# Side-chain replacements in a nanobody modelled against a polyhydroxyalkanoic acid system family protein

The site on this protein, from a Deltaproteobacteria bacterium, posed a problem of mixed chemistry. Its strands and loops set leucine and valine among arginines and acidic residues, so a binder had to cover nonpolar surface while accommodating charges of both signs. All structures and changes in binding described here came from computation, not experiment.

Target sequence: MPLIQLQRLHRLPVAEVRGRLERAARNAQQRHRLSWHWQGNALEVMPPPGVARGARGRVVVGECDVRVEVDLPLVLRPARGMVETRLQRKLDDLLAAQPSQRTSP

Starting nanobody: QVQLVESGGGLVQAGDSLRLSCAASGRTSSNYLMGWFRQALGKEREFVAVIDWSNGVAYYTDSVKGRFTISRDNAKNTVYLQMNSLKPEDTAVYYCARKPWNFYSSPKDASSYDYWGQGTQVTVSS

This is the structural model for those sequences.
């Protein structure tokens, strides 16, 4: 069983949610060197080599919800509550945000 | 073990309102959703509505948007479905259900719900 399990309903188009998640993943890659890739409708996220090695995150985008699971290595499990709270806030912010820009032809 | 009991069904005329209740008892986990489904005679069970307590968002099937409202009373551990502007097409047995957390399953998929009420009949005459 994953250590952290989150679920949120949304009323956005799936493509919009996927785009928001991909932008967040690119920002995390730049700032924290996280690696990520899509596997079907799931976004897989892993940390760089180091103290967080063995951690993994997965985010699936459904038509009306987003489901998140995160596992942490033993050394990081005392931080579970902090990680979960931060993820909850980030997910809520991501789903509540307005489109950040409009694409013009 | 979770037990779900619906109430509030009945016979009404088109345009009327009706409020369904679903009382939940027993031990619950922190990672579940509550939903309403309905099944008309001779048809398959269909999704009606689901609610997420953490962000207050509700999701509805298109045919009931703007007419139905799902809500929850934390103190009573009860989920409601307020049904306004009822139509004959809304005639069905209405079920409340609980969905456990599962990474691969959708809130709209009836097969992903693990506990079901016995149902309450709603009949809307023209």
């Amino acid at each position: 069983m994953p250590l952290i399990q989150l679920q949120r309903l949304h009323r956005l188009p799936v493509a919009e949610v996927r785009g928001r998640l991909e932008r967040a993943a690119r920002n995390a890659q730049q700032r924290h060197r996280l690696s990520w890739h899509w596997q079907g409708n799931a976004l897989e996220v892993m940390p760089p080599p180091g103290v967080a090695r063995g951690a993994r995150g997965r985010v699936v985008v459904g038509e009306c919800d987003v489901r998140v699971e995160v596992d942490l290595p033993l050394v990081l499990r005392p931080a579970r509550g902090m990680v979960e709270t931060r993820l909850q806030r980030k997910l809520d912010d991501l789903l509540a945000a307005q489109p950040s820009q409009r694409t013009s032809p | 073990q979770v037990q779900l009991v619906e109430s509030g069904g009945g016979l009404v005329q088109a345009g009327d309102s009706l409020r369904l209740s679903c009382a939940a008892s027993g031990r619950t986990s922190s990672n579940y959703l509550m939903g309403w489904f309905r099944q008309a005679l001779g048809k398959e069970r269909e999704f009606v509505a689901v609610i997420d307590w953490s962000n207050g968002v509700a999701y509805y099937t298109d045919s009931v948007k703007g007419r139905f409202t799902i809500s929850r009373d934390n103190a009573k551990n009860t989920v409601y479905l307020q049904m306004n502007s009822l139509k004959p097409e809304d005639t069905a047995v209405y079920y409340c259900a609980r969905k456990p957390w599962n990474f691969y399953s959708s809130p709209k998929d009836a097969s992903s719900y693990d506990y079901w009420g016995q149902g309450t009949q709603v009949t809307v005459s023209s």

Residues were numbered sequentially along each chain, without an antibody numbering scheme. Each step altered the working design, the best nanobody up to that point.

## 1. N55F/S105R

N55F/S105R scored level with the starting design and was not kept. In CDR2, F55 packed against target R8 and D92, which asparagine had only grazed. In CDR3, R105 lost the backbone hydrogen bond that serine had made to target R67. The gain and loss may have cancelled.

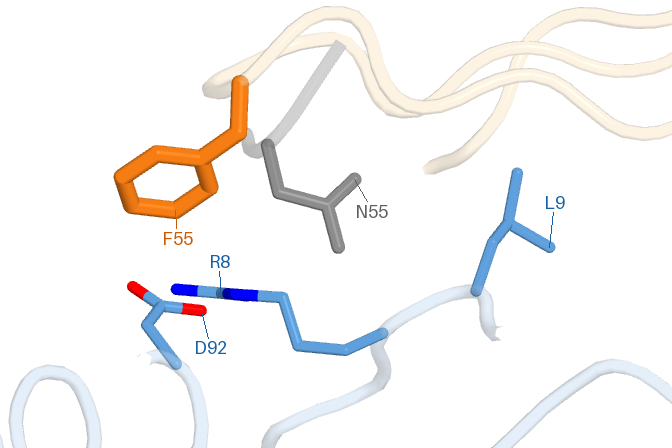
N55F near target R8, L9 and D92, with the old side chain gray, the new one orange and target residues blue. Dashes in these pictures mark polar contacts in a single prediction; the text goes by what most predictions agree on, which may be fewer bonds.

## 2. D52N/A58T/N102S

D52N/A58T/N102S was predicted to diminish binding. In CDR2, D52 had packed on target L9 and hydrogen-bonded to its backbone, whereas N52 bonded to the backbone of target Q7. T58 lost alanine's backbone bond to target R11, and CDR3 position 102 remained peripheral. Binder W101 also lost its bond to the target L6 backbone, suggesting a less favorable fit along the strand.

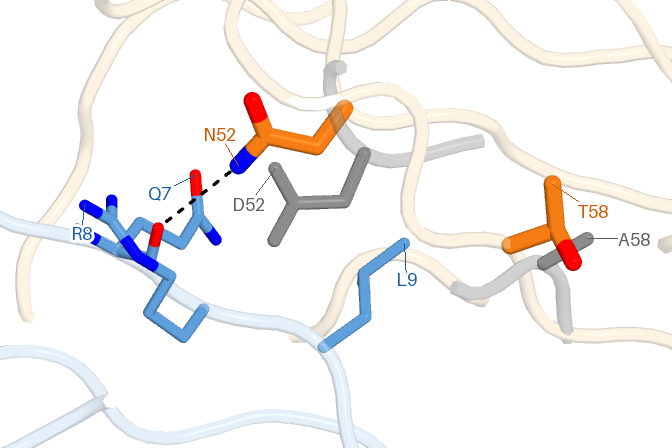
D52N and A58T with target Q7, R8 and L9.

## 3. Y59W/P107R

Y59W/P107R scored far below the working design and yielded no reliable pose. Y59 in CDR2 and P107 in CDR3 had both rested on target C64, with the proline also covering target L9 and D65. Two larger side chains may have crowded this shared patch.

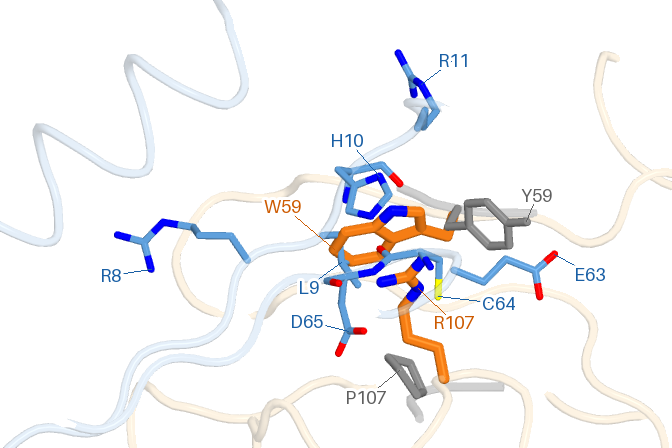
P107R and Y59W laid onto the earlier pose, near target L9, E63, C64 and D65.

## 4. W101Q/N102W/P107R

W101Q/N102W/P107R was expected to hurt severely, and the complex could not be modelled with confidence. In CDR3, W101 had spread across target P2, Q5, L6, Q7 and E69, a surface that glutamine would cover poorly. Added bulk at 102 and loss of the proline were equally possible causes.

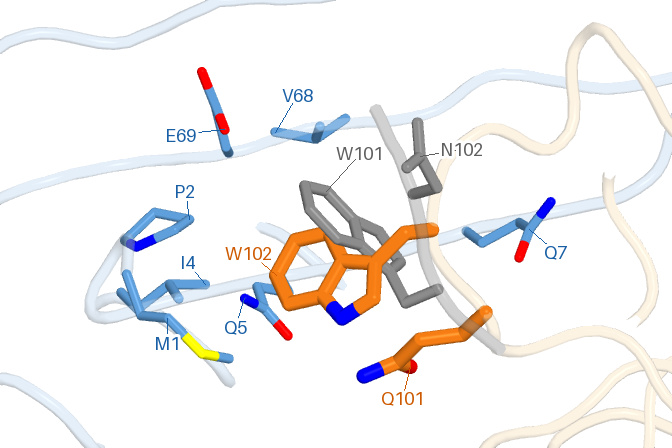
W101Q and N102W laid onto the earlier pose, near target P2, Q5, Q7 and E69.

## 5. D52F/N55W/Y59E

D52F/N55W/Y59E was predicted to destabilize the complex greatly, leaving its geometry uncertain. Phenylalanine could not reproduce the side-chain hydrogen bond from D52 to the target L9 backbone. Glutamate exchanged the ring on target C64 for a charge near acidic target E63, while tryptophan enlarged a marginal contact. Their separate effects were unresolved.

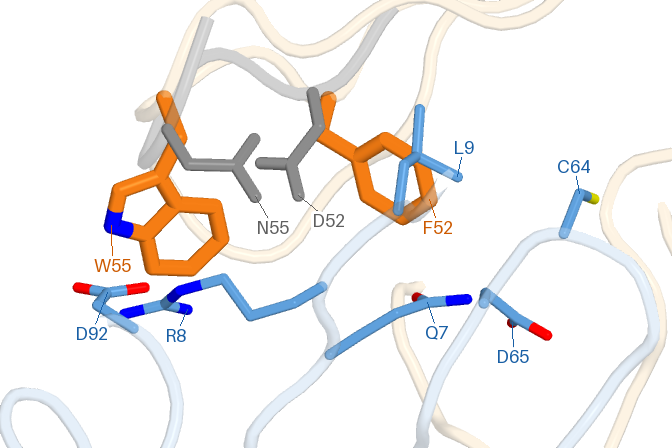
N55W and D52F laid onto the earlier pose, near target R8, L9 and D92.

## 6. L33T/Y104R

L33T/Y104R fell far below the working design, with no dependable binding mode. L33 in CDR1 had packed on target Q7 and L9, which the shorter threonine might not reach. Y104 in CDR3 had hydrogen-bonded to target R58, so arginine there risked repulsion.

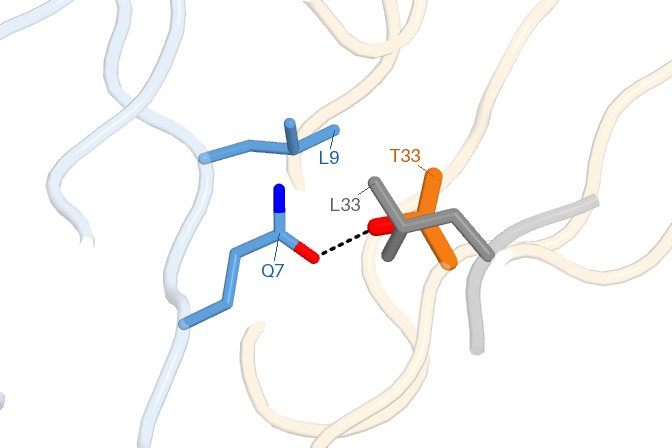
L33T with target Q7 and L9.

## 7. N31K/S54R

N31K/S54R was predicted to boost binding and became the working design. In CDR1, K31 traded asparagine's hydrogen bond to the target Q5 backbone for a salt bridge with target E84. In CDR2, serine had hydrogen-bonded to target R8; R54 packed against that residue despite their like charges and paired with target D92. The new ion pairs plausibly drove the gain. Binder W101 also shifted from target Q5 and E69 toward R8 and Q88.

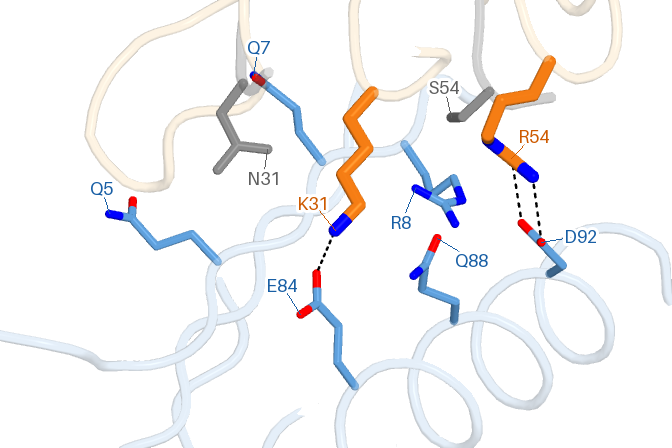
S54R and N31K with target Q5, R8, E84 and D92.

## 8. Y104F/S105G

Y104F/S105G left predicted binding essentially unchanged and was set aside. Removing the tyrosine hydroxyl eliminated a hydrogen bond to target E69, its partner in this pose. G105 preserved serine's bond to target Q7, which required only backbone. Neither the hydroxyl nor the serine side chain seemed essential in this arrangement.

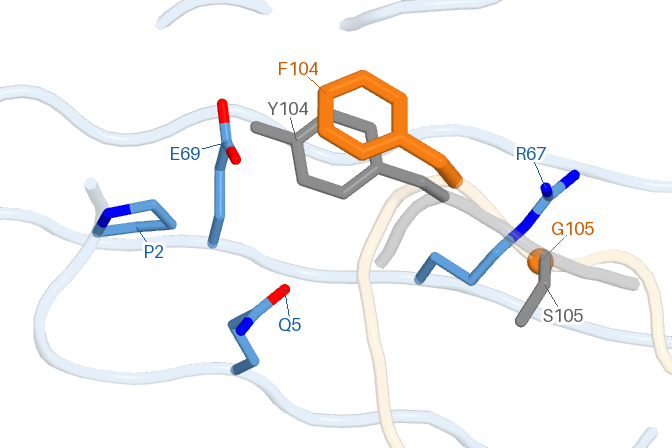
S105G and Y104F with target Q5, R67 and E69.

## 9. D52N/A58T/W101F

D52N/A58T/W101F was predicted to stabilize the complex and was carried forward. N52 still packed on target L9, and T58 added a side-chain hydrogen bond to target R11 alongside the backbone one. The smaller F101 ring retained target L6 and Q7 but exchanged R8 and Q88 for Q5, R67 and E69. Binder Y104 and S105 regained their bonds to target R58 and R67, respectively, while both salt bridges from step 7 disappeared.

D52N and A58T had also appeared in the lower-scoring step 2. Better seating of CDR3 by F101 could explain the difference, but the backgrounds and third replacements both differed, so no single replacement could be credited.

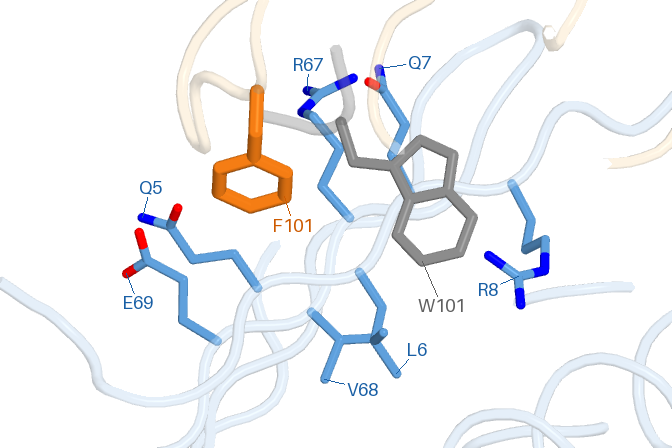
W101F with target Q5, L6, Q7, R67 and E69.

## 10. N52L/F103I/P107N

N52L/F103I/P107N was expected to hurt greatly and produced no trustworthy pose. F103 in CDR3 had lain across target R58, V59, V60, R67 and E69, and branched isoleucine lacked its flat face. The other replacements altered residues that had both packed on target L9, so several contacts were put at risk together.

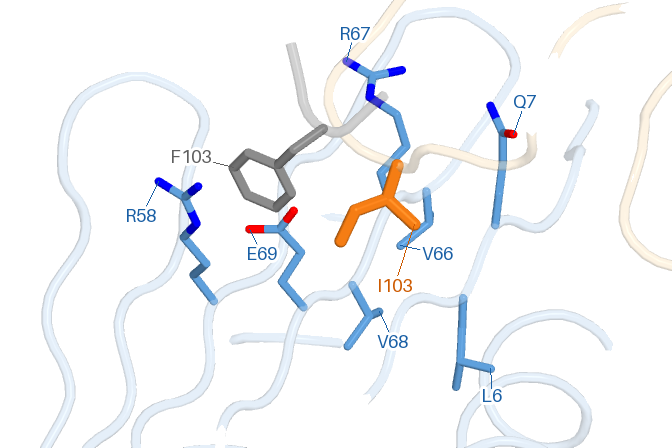
F103I laid onto the earlier pose, near target R58, R67 and E69.

## 11. Y59S/Y104F

Y59S/Y104F scored far below the working design. S59 still touched target C64, though with a much smaller side chain, and F104 lost the hydrogen bond to target R58. Binder R54 regained its salt bridge with target D92 without rescuing the variant. The tolerance of Y104F in step 8 pointed toward loss of the Y59 ring, but Y104 had bonded to a different partner then and might have mattered more here.

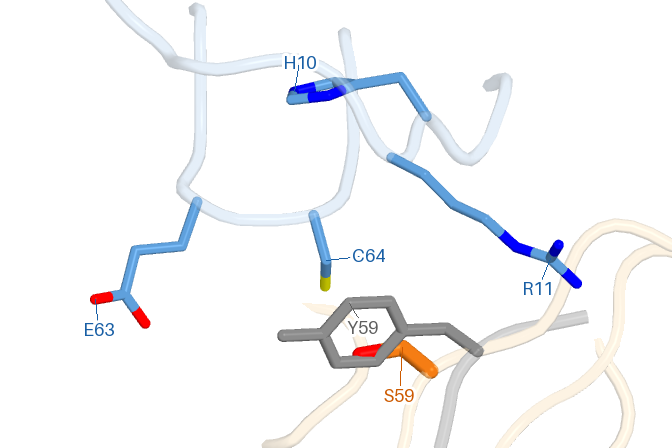
Y59S with target H10, R11, E63 and C64.

## 12. N55D/F103N

N55D/F103N was predicted to diminish binding sharply, and no convincing complex emerged. Binder N55 had only brushed target R8, whereas F103 had covered target V59, V60 and their charged neighbors. Replacing that ring with a small polar amide was the likelier cause.

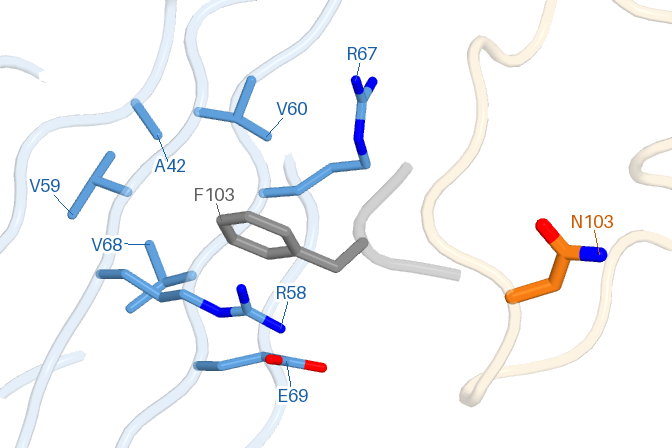
F103N laid onto the earlier pose, near target R58, V60, R67 and E69.

## 13. Y59N/F103R/P107A

Y59N/F103R/P107A came out far below the working design and could not be placed reliably. Asparagine and alanine shrank two side chains that had rested on target C64, while arginine brought a positive charge beside target R58 and R67. Both packing patches were probably compromised.

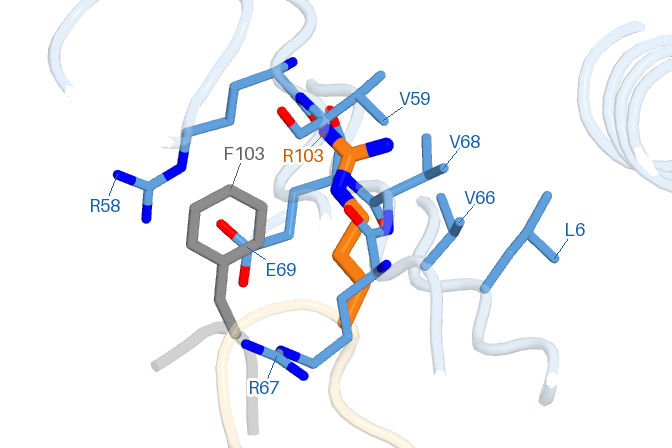
F103R laid onto the earlier pose, near target R58, V59, R67 and E69.

## 14. N52D/F103R

N52D/F103R was predicted to destabilize the complex. R103 kept the backbone bond to target R67 and formed a salt bridge with target E69, but lost the packing on target V59 and V60 and lay near the like charge of target R58. Binder Y104 lost its bond to that arginine, and D52 scarcely reached target L9. The ion pair apparently did not repay these losses. Still, the surviving pose suggested that F103R alone did not account for step 13.

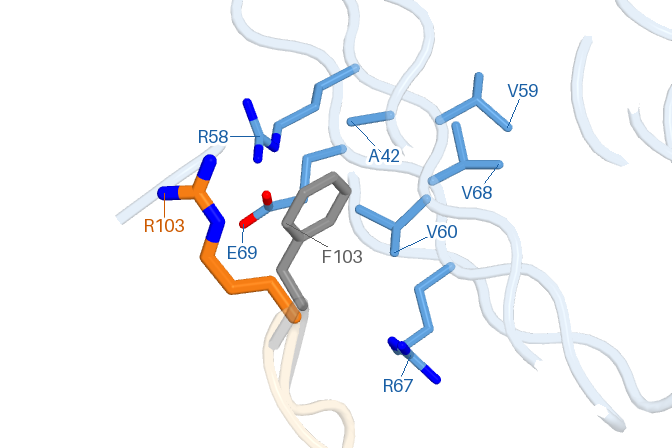
F103R with target R58, V59, V60, R67 and E69.

## 15. L33G/I51Q/Y59M

L33G/I51Q/Y59M was expected to hurt badly, with the binding mode left unresolved. Glycine removed the side chain that had packed on target Q7 and L9, and flexible methionine replaced the ring on target C64. I51 in CDR2 had made little target contact, so any effect of glutamine may have come through the nanobody's own structure.

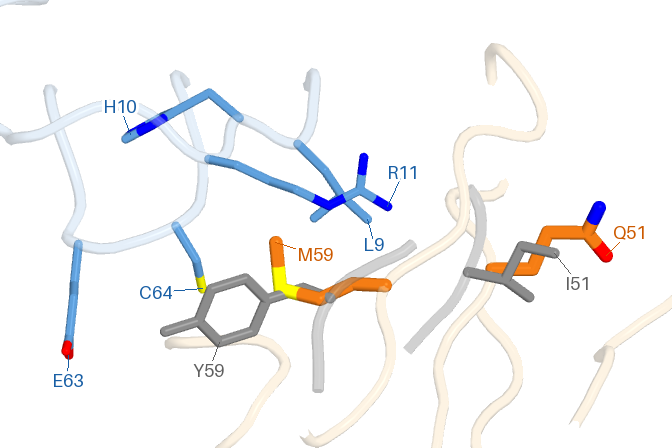
Y59M and I51Q with target L9, R11 and C64.

## 16. S105G/P107H

S105G/P107H scored far below the working design and lacked a credible pose. S105 had bonded to target R67 through its backbone, which glycine retains, and S105G had been tolerated in step 8. Histidine was therefore the stronger suspect, perhaps fitting poorly against target L9, C64 and D65 or loosening a loop that proline had restrained.

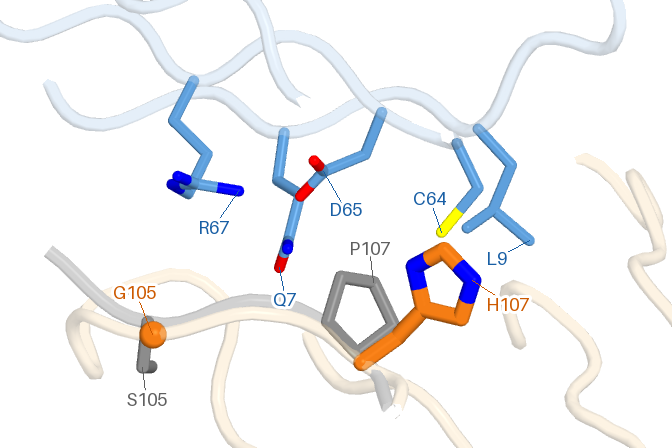
P107H and S105G laid onto the earlier pose, near target L9, C64, D65 and R67.

## 17. F103L/S106P

F103L/S106P was predicted to diminish binding substantially. Leucine kept most of phenylalanine's contacts, losing only target V59. CDR3 position 106 remained marginal, but neighboring S105 lost its backbone bond to target R67, possibly because proline distorted the loop. These modest contact changes did not fully explain so large a drop.

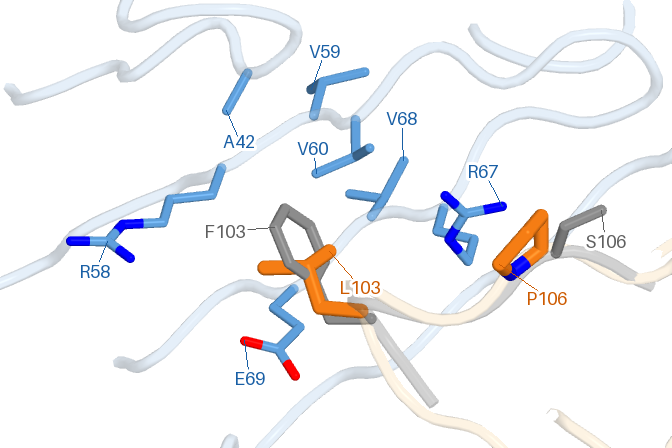
F103L and S106P with target R58, V59, V60 and R67.

## 18. L33W/F103Y

L33W/F103Y was predicted to destabilize the complex severely, and no well-defined pose was found. Tryptophan may have overfilled the space that leucine occupied against target Q7 and L9. Tyrosine kept the ring at 103 but added a hydroxyl that might not have fitted near target V59 and V60. Either could have been responsible.

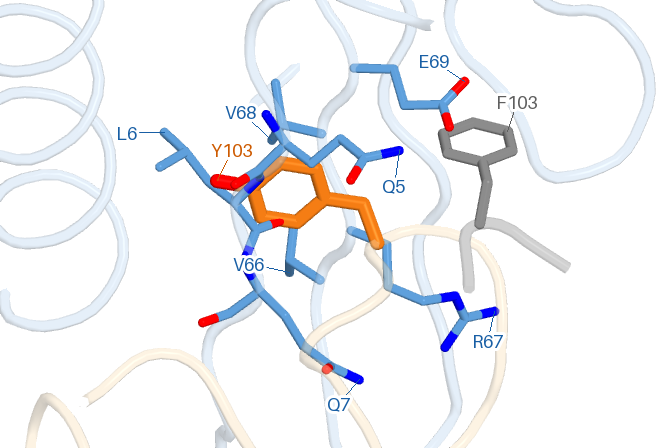
F103Y laid onto the earlier pose, near target R67, V68 and E69.

## The resulting design and what the target favored

The best design came from step 9 and combined N31K/S54R with D52N/A58T/W101F. It scored far above the starting nanobody, and its interface was modelled with confidence.

Final nanobody: QVQLVESGGGLVQAGDSLRLSCAASGRTSSKYLMGWFRQALGKEREFVAVINWRNGVTYYTDSVKGRFTISRDNAKNTVYLQMNSLKPEDTAVYYCARKPFNFYSSPKDASSYDYWGQGTQVTVSS

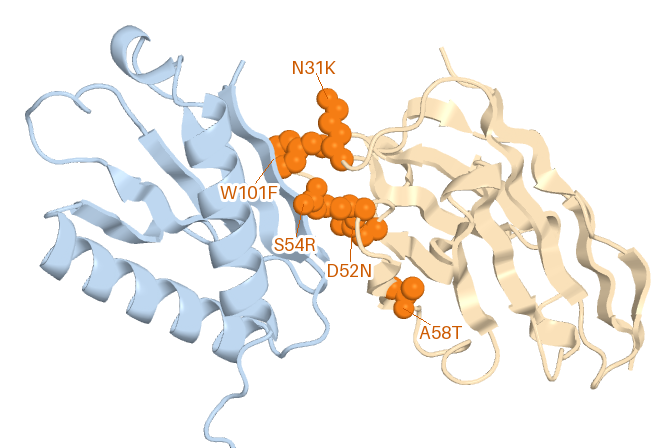
The whole final complex, with the target pale blue, the binder pale orange and side chains that differ from the start as orange spheres.

The predictions favored an aromatic CDR3 across the target's strands, with binder F101 on target Q5, L6, Q7, R67 and E69, and binder F103 on target R58, V59, V60, R67 and E69. They also favored compact side chains around target L9, supplied by binder L33, V50, N52, V57 and P107, with the ring of binder Y59 on target C64.

Polar contacts completed the modelled interface. Binder T58 bonded to target R11, Y104 to target R58, and the backbones of F103 and S105 to target R67, while binder K108 paired with target E63. Basic residues at binder 31 and 54 belonged to the favored design, although their salt bridges did not persist: R54 finally bonded to target Q88, and K31 had no evident partner.

The predictions argued against shrinking or enlarging L33, replacing Y59, F103 or P107, and exchanging nonpolar packing for an ion pair. Every variant altered at one of those four positions scored lower, though always with other replacements present, so the evidence supported preserving the packing as a whole more firmly than any single residue.